A minibinder against the toxin Tse2

The site on Tse2, a toxin from Pseudomonas aeruginosa, posed a problem of mixed chemistry. It consisted largely of loops, with several arginines and an aspartate lying among exposed aromatic and aliphatic side chains. A binder covering such a surface has to bury the nonpolar groups while compensating the polar ones for the water they lose.

Target sequence: MSYDYEKTSLTLYRAVFKANYDGDVGRYLHPDKELAEAAEVAPLLHPTFDSPNTPGVPARAPDIVAGRDGLYAPDTGGTSVFDRAGVLRRADGDFVIPDGTDIPPDLKVKQDSYNKRLQATHYTIMPAKPMYREVLMGQLDNFVRNAIRRQWEKARGL

Starting minibinder, 77 residues: GLLSLGDVRTAEELLPFLAELIRLVREGGEAAFGITREQLEAAKDAAERYVAENIDSNQMELARIEEAREEIEEILQ

The predicted pose of the binder on its target:
């Protein structure tokens, strides 16, 4: 049996602001062996699905918008990553998706545009086909697990 | 104070405003007429506040707002 997973062709970086998460996500900036073997992972690659409801602050668009059928489709938004670390200088660090990381088959990574001032190309992780929010969240968590596993493969020279 | 509307602007409103302000200043002459140091400082402060208060926003938008803030800072130097 052979799985024909597409793999990342370059290393991608997801800025991490620790304050956005309930748990201690600092471990994801330097994953250890325990984290590489964990069944559950922090939602580091989840886009925002809902506009913030902050009193006195105008609503802003979420990172991804469902259609009227409740499904999240390709090219309706997604999770921002960059091909360079440190693009968001105020972040606590970056979660690393190394080159050669398995892309879950229901996701795709779309190259957007190069920004000369940022010296970085923006990519969007998005659904490869329509799916419910919970499915998308699960696939994004699988991508985090795949990225951590790939980091450990590379550390071992494999 | 002087920045009341700028303090609450969305990225959808803020990015085009910053980009246009920077463009007008860079062109100079009549395009820059009436743009004051105080307006540039207000725009810089609005961008800084937005990034600080909206760390859960779309990260490409945050990156562009911070880039605009840095460019205004360079103009003010």
């Amino acid at each position: 049996m052979s799985y024909d997973y597409e793999k990342t062709s370059l290393t991608l970086y997801r800025a991490v602001f620790k304050a956005n998460y309930d748990g201690d996500v600092g471990r994801y900036l330097h994953p250890d062996k325990e984290l590489a073997e964990a069944a559950e992972v922090a939602p580091l690659l989840h886009p925002t699905f809902d506009s913030p409801n902050t009193p006195g602050v105008p609503a802003r668009a979420p990172d991804i918008v469902a259609g009227r059928d409740g499904l999240y489709a390709p090219d309706t938004g997604g999770t921002s990553v960059f091909d360079r670390a440190g693009v968001l200088r105020r972040a606590d660090g970056d979660f690393v998706i190394p080159d050669g990381t398995d892309i879950p088959p229901d996701l795709k990574v779309k190259q957007d545009s190069y920004n000369k001032r940022l010296q970085a190309t923006h990519y969007t992780i998005m659904p490869a086909k329509p799916m419910y929010r919970e499915v998308l969240m699960g696939q994004l968590d699988n991508f985090v697990r795949n990225a951590i596993r790939r980091q450990w493969e590379k550390a071992r020279g494999l | 104070g002087l920045l009341s509307l700028g303090d609450v602007r969305t990225a959808e409103e803020l990015l085009p405003f910053l980009a246009e302000l920077i463009r007008l200043v860079r062109e100079g002459g009549e395009a820059a007429f009436g743009i004051t140091r105080e307006q540039l400082e207000a725009a810089k402060d609005a961008a800084e506040r937005y990034v600080a208060e909206n760390i859960d926003s779309n990260q490409m938008e945050l990156a562009r707002i911070e880039e605009a803030r840095e460019e205004i800072e360079e103009i003010l130097q």

All structures and binding outcomes here were computed, and none was measured. Each mutant was made from the best design so far, called the template, and compared with it.

In the starting model, binder residues 55 to 58 formed a loop against target Phe17, Asn20, Arg60 and Asp63. The binder's third helix then ran from Gln59, beside target Arg14 and Leu88, to a group of glutamates facing target Arg89 and Arg117.

For the Tyr50Leu/Asn58Tyr/Arg64Glu mutant, predicted affinity declined sharply. In the template, binder Asn58 hydrogen-bonded to target Asp63, while Tyr50 on the binder's second helix only grazed target Arg60 and binder Arg64 had no lasting partner. The mutant could not be placed reliably on Tse2. A bulky ring at 58 may have crowded a polar spot, but the three changes could not be separated.

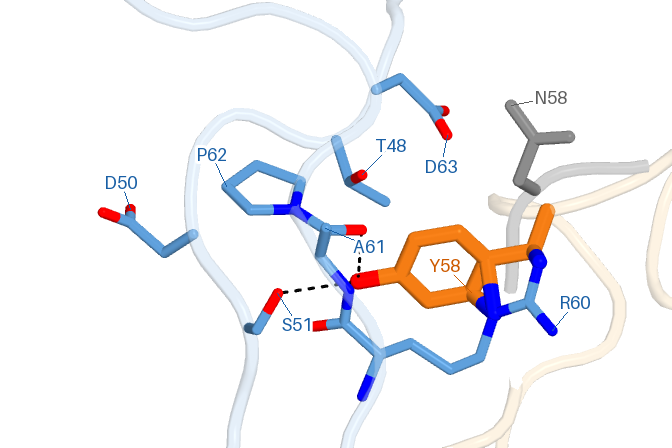
Asn58Tyr near target Thr48, Arg60 and Asp63, with the old side chain in gray, the new one in orange and target residues in blue. Only one of the repeated predictions is pictured each time, with dashes for its possible hydrogen bonds; the text goes by what most predictions agree on, which may be fewer bonds.

Once Ile55Arg/Gln59Asp was in the sequence, computed affinity was far lower. Binder Ile55 had rested against target Phe17 and Asn20, and binder Gln59 had hydrogen-bonded to target Arg14 and the Ala15 backbone. No credible complex emerged afterward. Plausibly, arginine was a poor substitute for a compact hydrophobe, and aspartate lacked both the reach and the hydrogen-bond donor of glutamine.

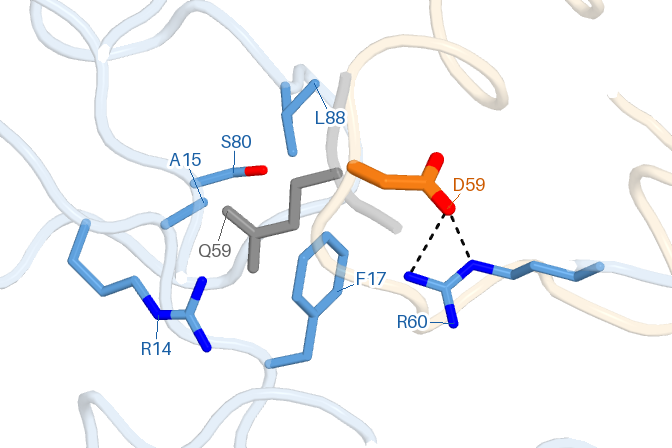
Gln59Asp with target Arg14, Ala15, Phe17 and Leu88.

I called Val8Ile/Met60Asn a predicted winner for binding Tse2, and it became the template. Binder loop position 8 made no persistent contact in either form, although its neighbor Arg9 now lay against target Pro58. Near the start of the third helix, Asn60 kept methionine's contact with target His122 and added a hydrogen bond to target Ser113. A small amide seemed to suit this partly polar patch, though an indirect effect of Ile8 was also possible.

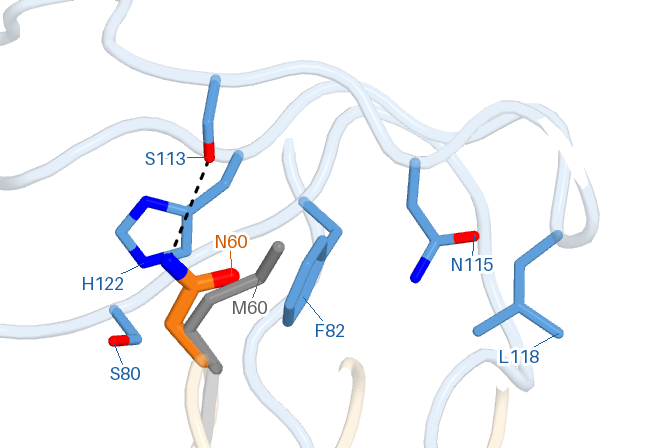
Met60Asn among target Phe82, Ser113, Asn115 and His122.

The binder with Ser57Gly was predicted to outbind the template and replaced it. Serine in this binder loop had hydrogen-bonded to target Arg60, whereas glycine only brushed target Arg60 and Asp63, so the contacts did not explain the gain. Glycine permits backbone angles that other residues find costly, and may have eased the turn into the third helix.

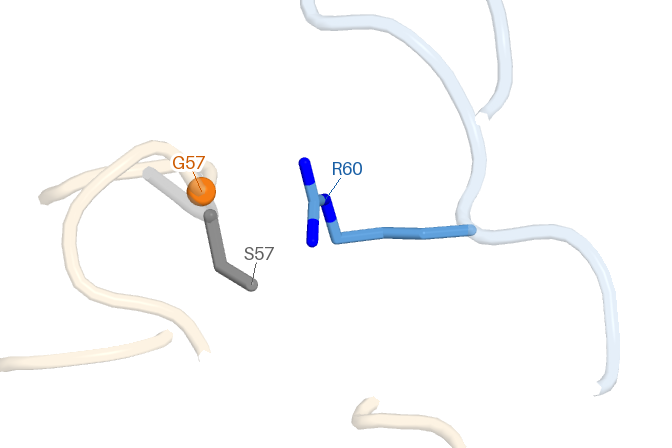
Ser57Gly beside target Arg60.

I looked at Ala42Arg/Asn54Thr/Ile55Tyr next, and the predicted call was reduced binding. Binder position 42 stayed out of the interface. Thr54 still touched target Arg60 but lacked the hydrogen bond that Asn54 had made, while Tyr55 kept the isoleucine's contacts and also reached target Ala19. Elsewhere, backbone hydrogen bonds formed with target Ala59, but binder Val51 and Leu62 came away from target Arg90 and Leu88. Either the missing bond or a shift to accommodate the ring could have been responsible.

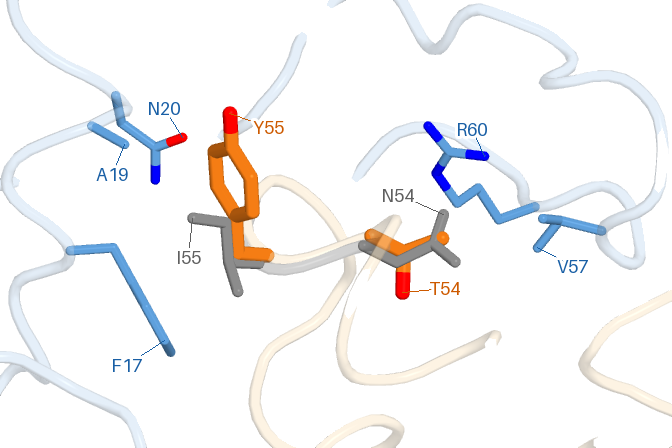
Ile55Tyr and Asn54Thr with target Phe17, Ala19, Asn20 and Arg60.

Asp56Gln/Asn60Leu against the template was a tie in modelled binding, and the template stayed. Glutamine gave up the salt bridge between binder Asp56 and target Arg60, while Leu60 lay against target Phe82 as well as His122. Either both effects were small, or the added nonpolar contact offset the lost charge pair.

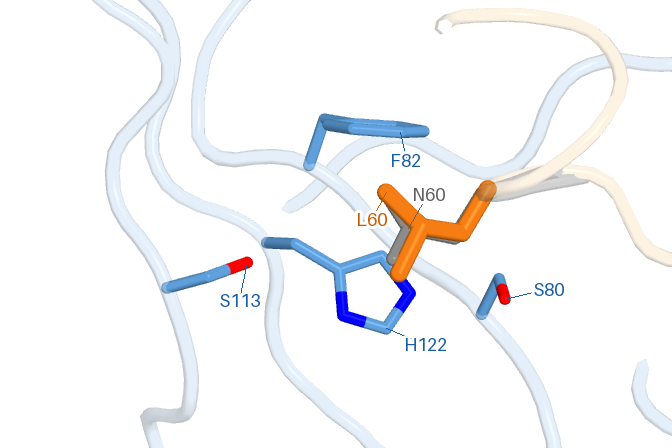
Asn60Leu with target Ser80, Phe82, Ser113 and His122.

For the Thr10Tyr/Asp56Trp/Glu66Asp mutant, expected affinity declined. Binder Tyr10 settled against target Ala59, and Trp56 spread over target Thr48, Pro52 and Arg60. However, target Arg60 lost its salt bridge to binder position 56 and its hydrogen bond to binder Asn54. Target Arg90 lost both its contact with binder Val51 and its salt bridge to position 66, presumably because aspartate was too short. The new aromatic surface apparently did not repay these losses.

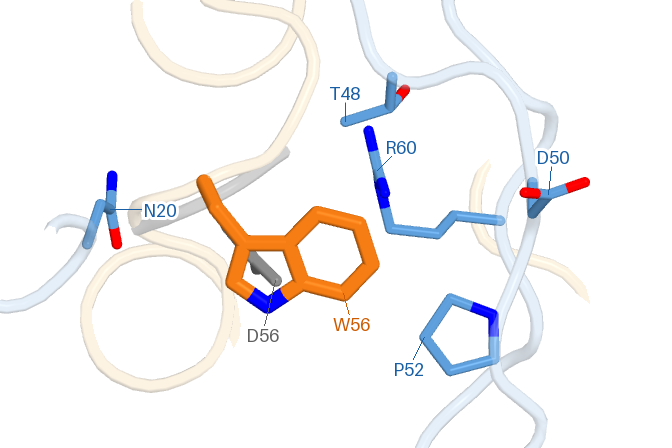
Asp56Trp near target Thr48, Pro52 and Arg60.

Once Asn60Leu alone was in the sequence, predicted affinity was probably lower, and the change was not kept. Leucine touched target His122 just as asparagine had, without the Phe82 contact seen in the earlier double mutant. Binder Glu71 lost its salt bridge to target Arg117, and target Arg90 exchanged contact with binder Val51 for a salt bridge with binder Glu48. These mixed shifts offered no clear cause, but extra hydrophobicity at 60 showed no benefit.

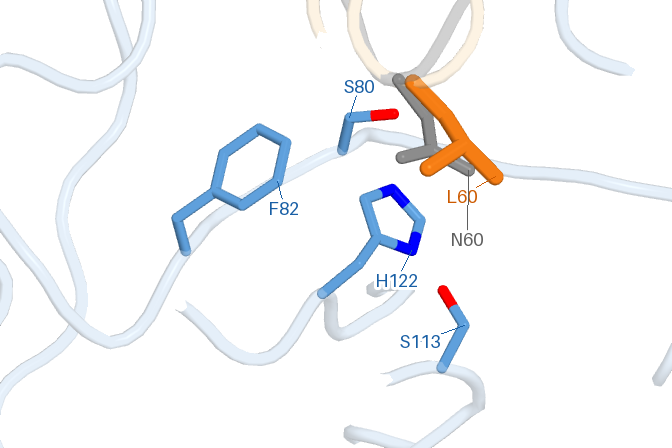
Asn60Leu beside target His122, with Ser80, Phe82 and Ser113 also drawn.

I called Arg9Glu neutral for predicted binding, so the template stood. In this binder loop, arginine had hydrogen-bonded to the backbone of target Gly56 and leaned on target Pro58. Glutamate instead paired its own backbone with that of target Ala59. Farther away, the binder gained a salt bridge to target Arg90 and lost one to target Arg117. Neither residue at 9 formed a charge pair, which may be why the reversal was tolerated.

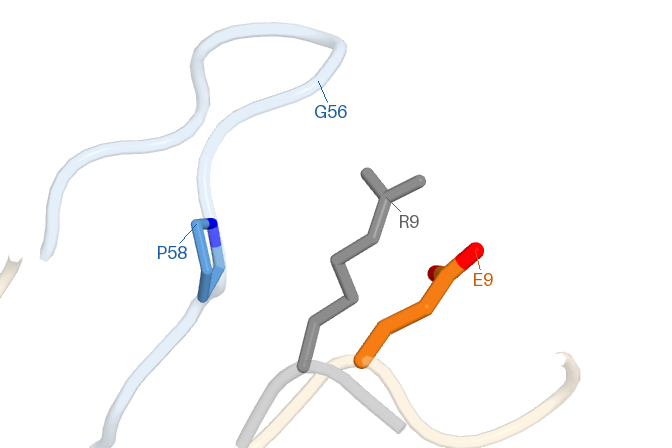
Arg9Glu near target Gly56 and Pro58.

The binder with Ile55Ser/Gln59Leu was predicted to underperform the template by a wide margin. Ser55 still touched target Phe17 and added a hydrogen bond to target Asn20, but offered less nonpolar surface. Leu59 fitted among target Arg14, Ser80 and Leu88, without glutamine's hydrogen bonds to target Arg14 and the Ala15 backbone. The pair made a hydrophobic position polar and a polar one hydrophobic, and either exchange could have been costly.

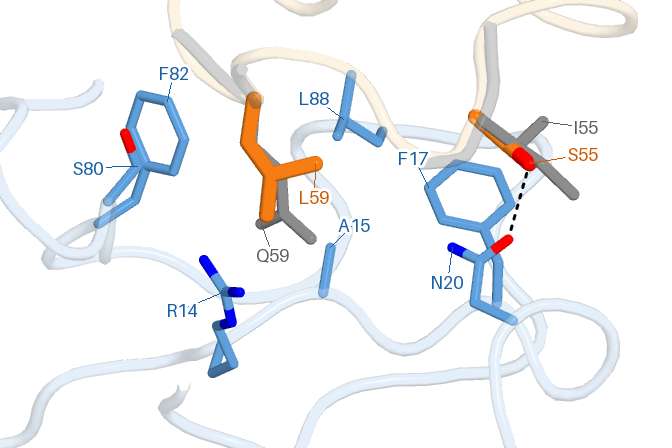
Gln59Leu and Ile55Ser with target Arg14, Ala15, Phe17, Asn20 and Leu88.

When I looked at Asn54Asp/Asp56Trp/Gln59His, the predicted call was greatly reduced binding. Binder Asn54 and Asp56 had both held target Arg60, and binder Gln59 had reached the target strand carrying Arg14 and Ala15. The mutant had no dependable placement, so its contacts could not be read. Disturbing both polar attachments together was a likely explanation.

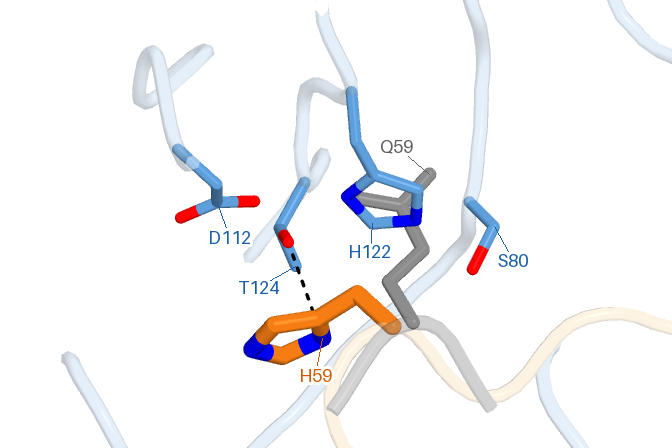
Gln59His near target Ser80, Asp112, His122 and Thr124, with the template overlaid on the mutant's pose.

Gln59Leu/Asn60Asp against the template gave a large advantage in computed binding to the template. The binder sat differently on Tse2. Position 59 left target Arg14 and Ala15, the leucine lying instead among target Phe82, Asn115, Leu118 and His122, while position 60 traded contact with target His122 for a hydrogen bond to target Asn115. This suggested that glutamine helped set the binder's orientation, although the new charge at 60 may also have moved it.

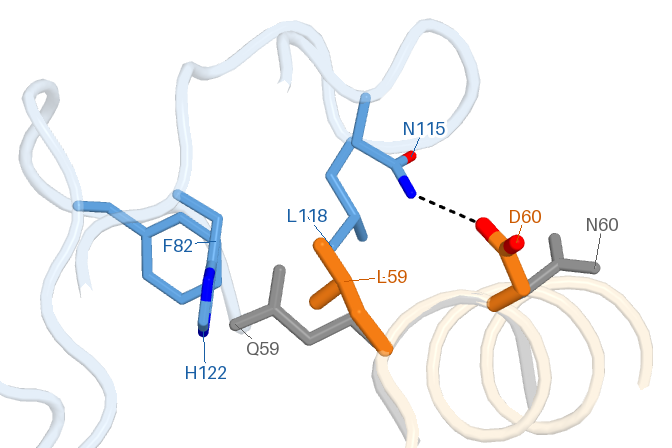
Gln59Leu and Asn60Asp with target Phe82, Asn115, Leu118 and His122, the template overlaid on the mutant's pose.

For the Asn54Glu/Asn58Thr mutant, modelled affinity fell steeply. These binder loop asparagines had hydrogen-bonded to target Arg60 and Asp63, respectively, and without them the binding arrangement was uncertain. A glutamate near an arginine looked attractive on charge alone, so side-chain length or the branching of threonine may have mattered more in this loop.

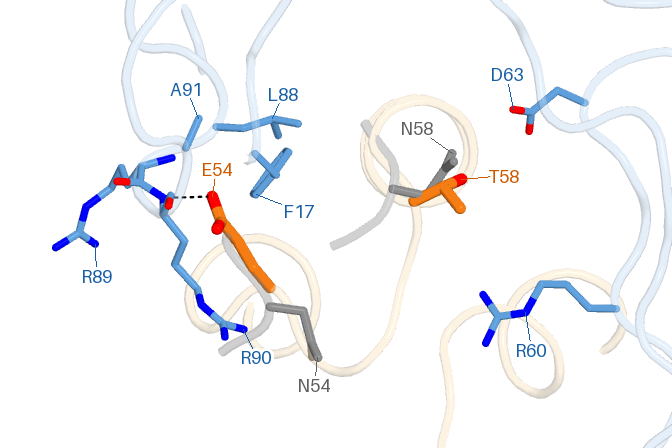
Asn54Glu and Asn58Thr with target Phe17, Arg60, Asp63 and Arg90, the template overlaid on the mutant's pose.

Once Arg9Glu/Asn58Asp/Glu67Asp was in the sequence, predicted affinity was slightly higher, and all three changes entered the template. On the third helix, Asp67 formed a salt bridge with target Arg117, which Glu67 had only lain against while hydrogen-bonding to target Asn115. Binder Asp58 bonded to target Ser80 and, through its backbone, to target Asp63, despite bringing like charges close. Binder Glu9 and Ala11 both paired with the backbone of target Ala59. In exchange, binder Gln59 lost its hydrogen bond to target Arg14, and binder Leu62 loosened from target Leu88. Since Arg9Glu had been neutral alone, the small gain probably came from the other changes or from the combination.

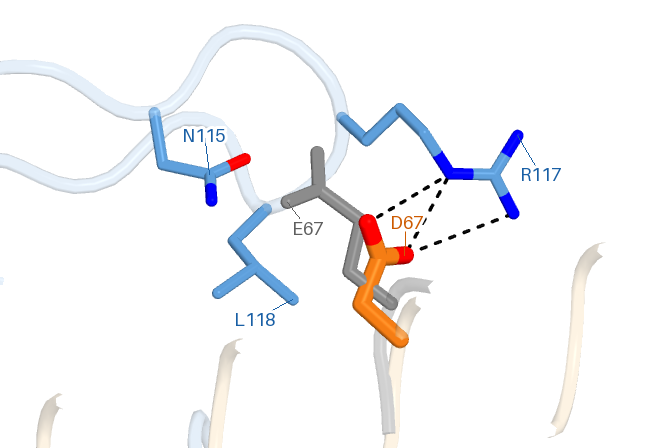
Glu67Asp with target Asn115, Arg117 and Leu118.

I called Glu9Phe/Leu62Tyr a heavy loser for predicted binding. Binder Glu9 had engaged target Ala59 through its backbone, and Leu62 on the third helix had only skimmed target Leu88. With both rings present, no trustworthy complex was found. Crowding at either position was conceivable, since a light contact need not mean spare room, but the old contacts did not establish a cause.

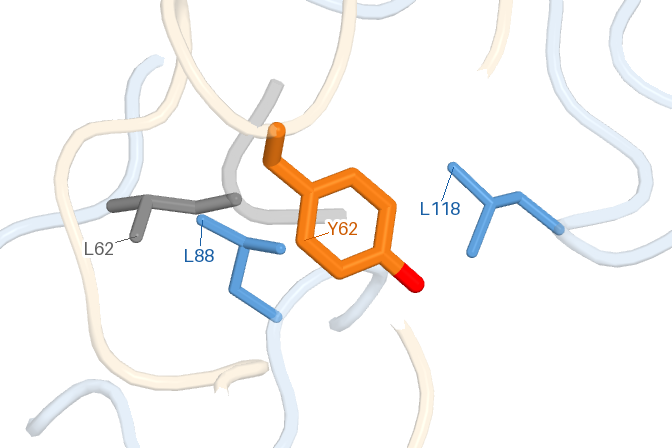
Leu62Tyr near target Leu88 and Leu118.

The binder with Gly6Glu matched the template in expected affinity and was not carried forward. Neither residue at this binder loop position held on to the target. Binder Leu14 picked up contact with target Pro58 and binder Arg49 let go of target Gly56 and Val57, among other shifts that seemed to cancel. An added acid without a partner brought no evident benefit, even against this arginine-rich site.

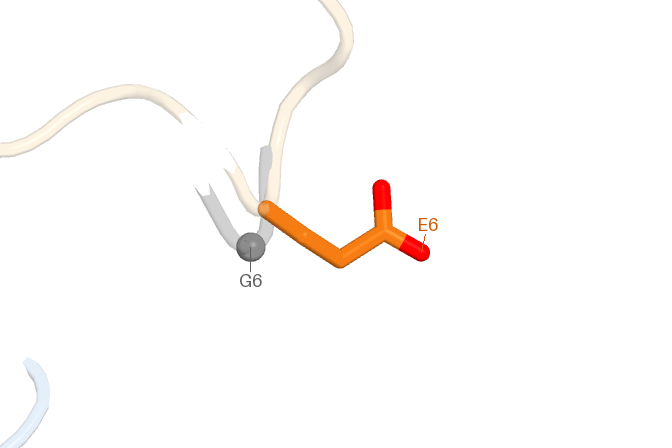
Gly6Glu, with no target residue near enough to be drawn.

I looked at Arg49Asn/Ile55Lys/Glu61Tyr, and the prediction was much weaker binding. Arg49 on the binder's second helix had engaged target Val57 and the Gly56 backbone, binder Ile55 had covered target Phe17 and Asn20, and binder Glu61 had scarcely reached target Arg60. The mutant found no well-defined position. As with the earlier arginine at 55, a charge beside target Phe17 was a reasonable suspect, though neither change was tested alone.

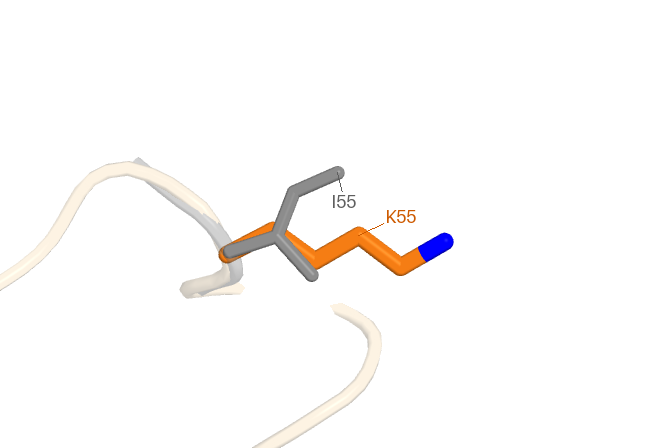
Ile55Lys, with the template overlaid on the mutant's pose and no target residue near enough to be drawn.

Asn54Thr/Gln59Glu against the template came out strongly in the template's favor for predicted binding. The binder adopted another orientation, in which position 54 had left target Arg60 and only grazed target Phe17 and Arg90. Glu59 hydrogen-bonded to target Asn20, Tyr21 and the Phe17 backbone, but no longer to the Ala15 backbone. Glutamate has glutamine's shape without its donor group, which could explain that exchange, though Asn54Thr may have shared in the loss.

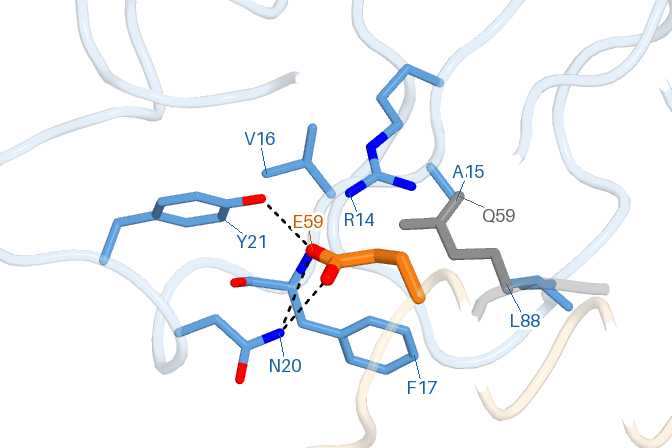
Gln59Glu among target Arg14, Ala15, Phe17, Asn20 and Tyr21.

For the Val51Tyr/Glu66Tyr mutant, computed affinity dropped far below the template's. Val51 on the binder's second helix and Glu66 on its third had converged on target Arg90, one by nonpolar contact and the other by a salt bridge. The mutant could not be positioned with any certainty. The tyrosines removed the complementary charge and may have left the arginine too little space.

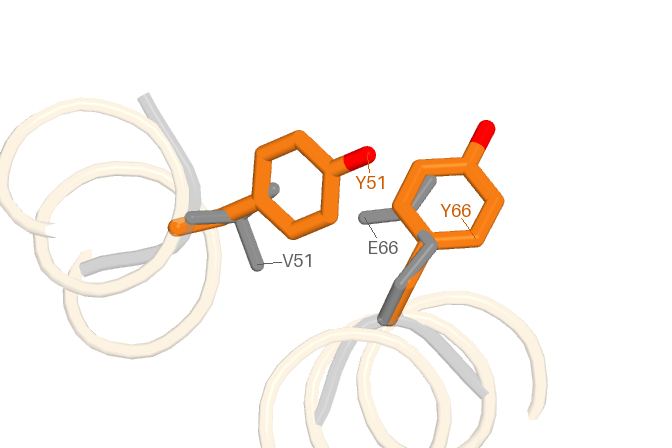
Val51Tyr and Glu66Tyr, with the template overlaid on the mutant's pose and no target residue near enough to be drawn.

The best design overall carried Val8Ile/Arg9Glu/Ser57Gly/Asn58Asp/Met60Asn/Glu67Asp. It was predicted to bind far better than the starting design, and its interface was modelled with confidence.

Final sequence: GLLSLGDIETAEELLPFLAELIRLVREGGEAAFGITREQLEAAKDAAERYVAENIDGDQNELARIEDAREEIEEILQ

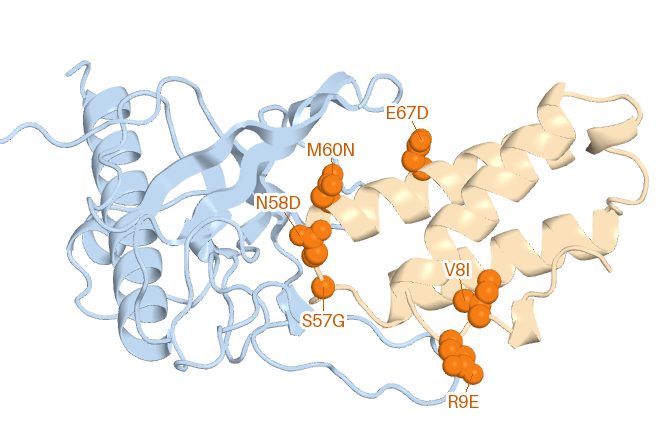
The whole final complex, with Tse2 in pale blue, the binder in pale orange and side chains that differ from the start as orange spheres.

The predictions favored an interface centered on the binder loop at 54 to 58 and the start of the third helix. They preferred isoleucine at 55 against target Phe17 and Asn20, glutamine at 59 bonded to the target Ala15 backbone, and asparagine at 54 bonded to target Arg60. Every mutant that replaced one of these fared worse, although each carried other changes too. Glycine at 57 was the only change that helped when tested alone. The best design also had small polar residues at 58 and 60, and an aspartate at 56 whose salt bridge to target Arg60 appeared dispensable in one mutant.

Around that center, the predictions favored acids placed to reach particular arginines: binder Glu48 and Glu66 for target Arg90, Glu70 for target Arg89, and Asp67 and Glu74 for target Arg117. Binder positions 9 and 11 held target Ala59 through the backbone, and position 9 accepted either charge. Mostly on the evidence of combined changes, the things to avoid were a charged or small polar residue at 55, any of the tested replacements for glutamine at 59, and new aromatic bulk at binder positions 9, 51, 55, 56, 58, 62 or 66.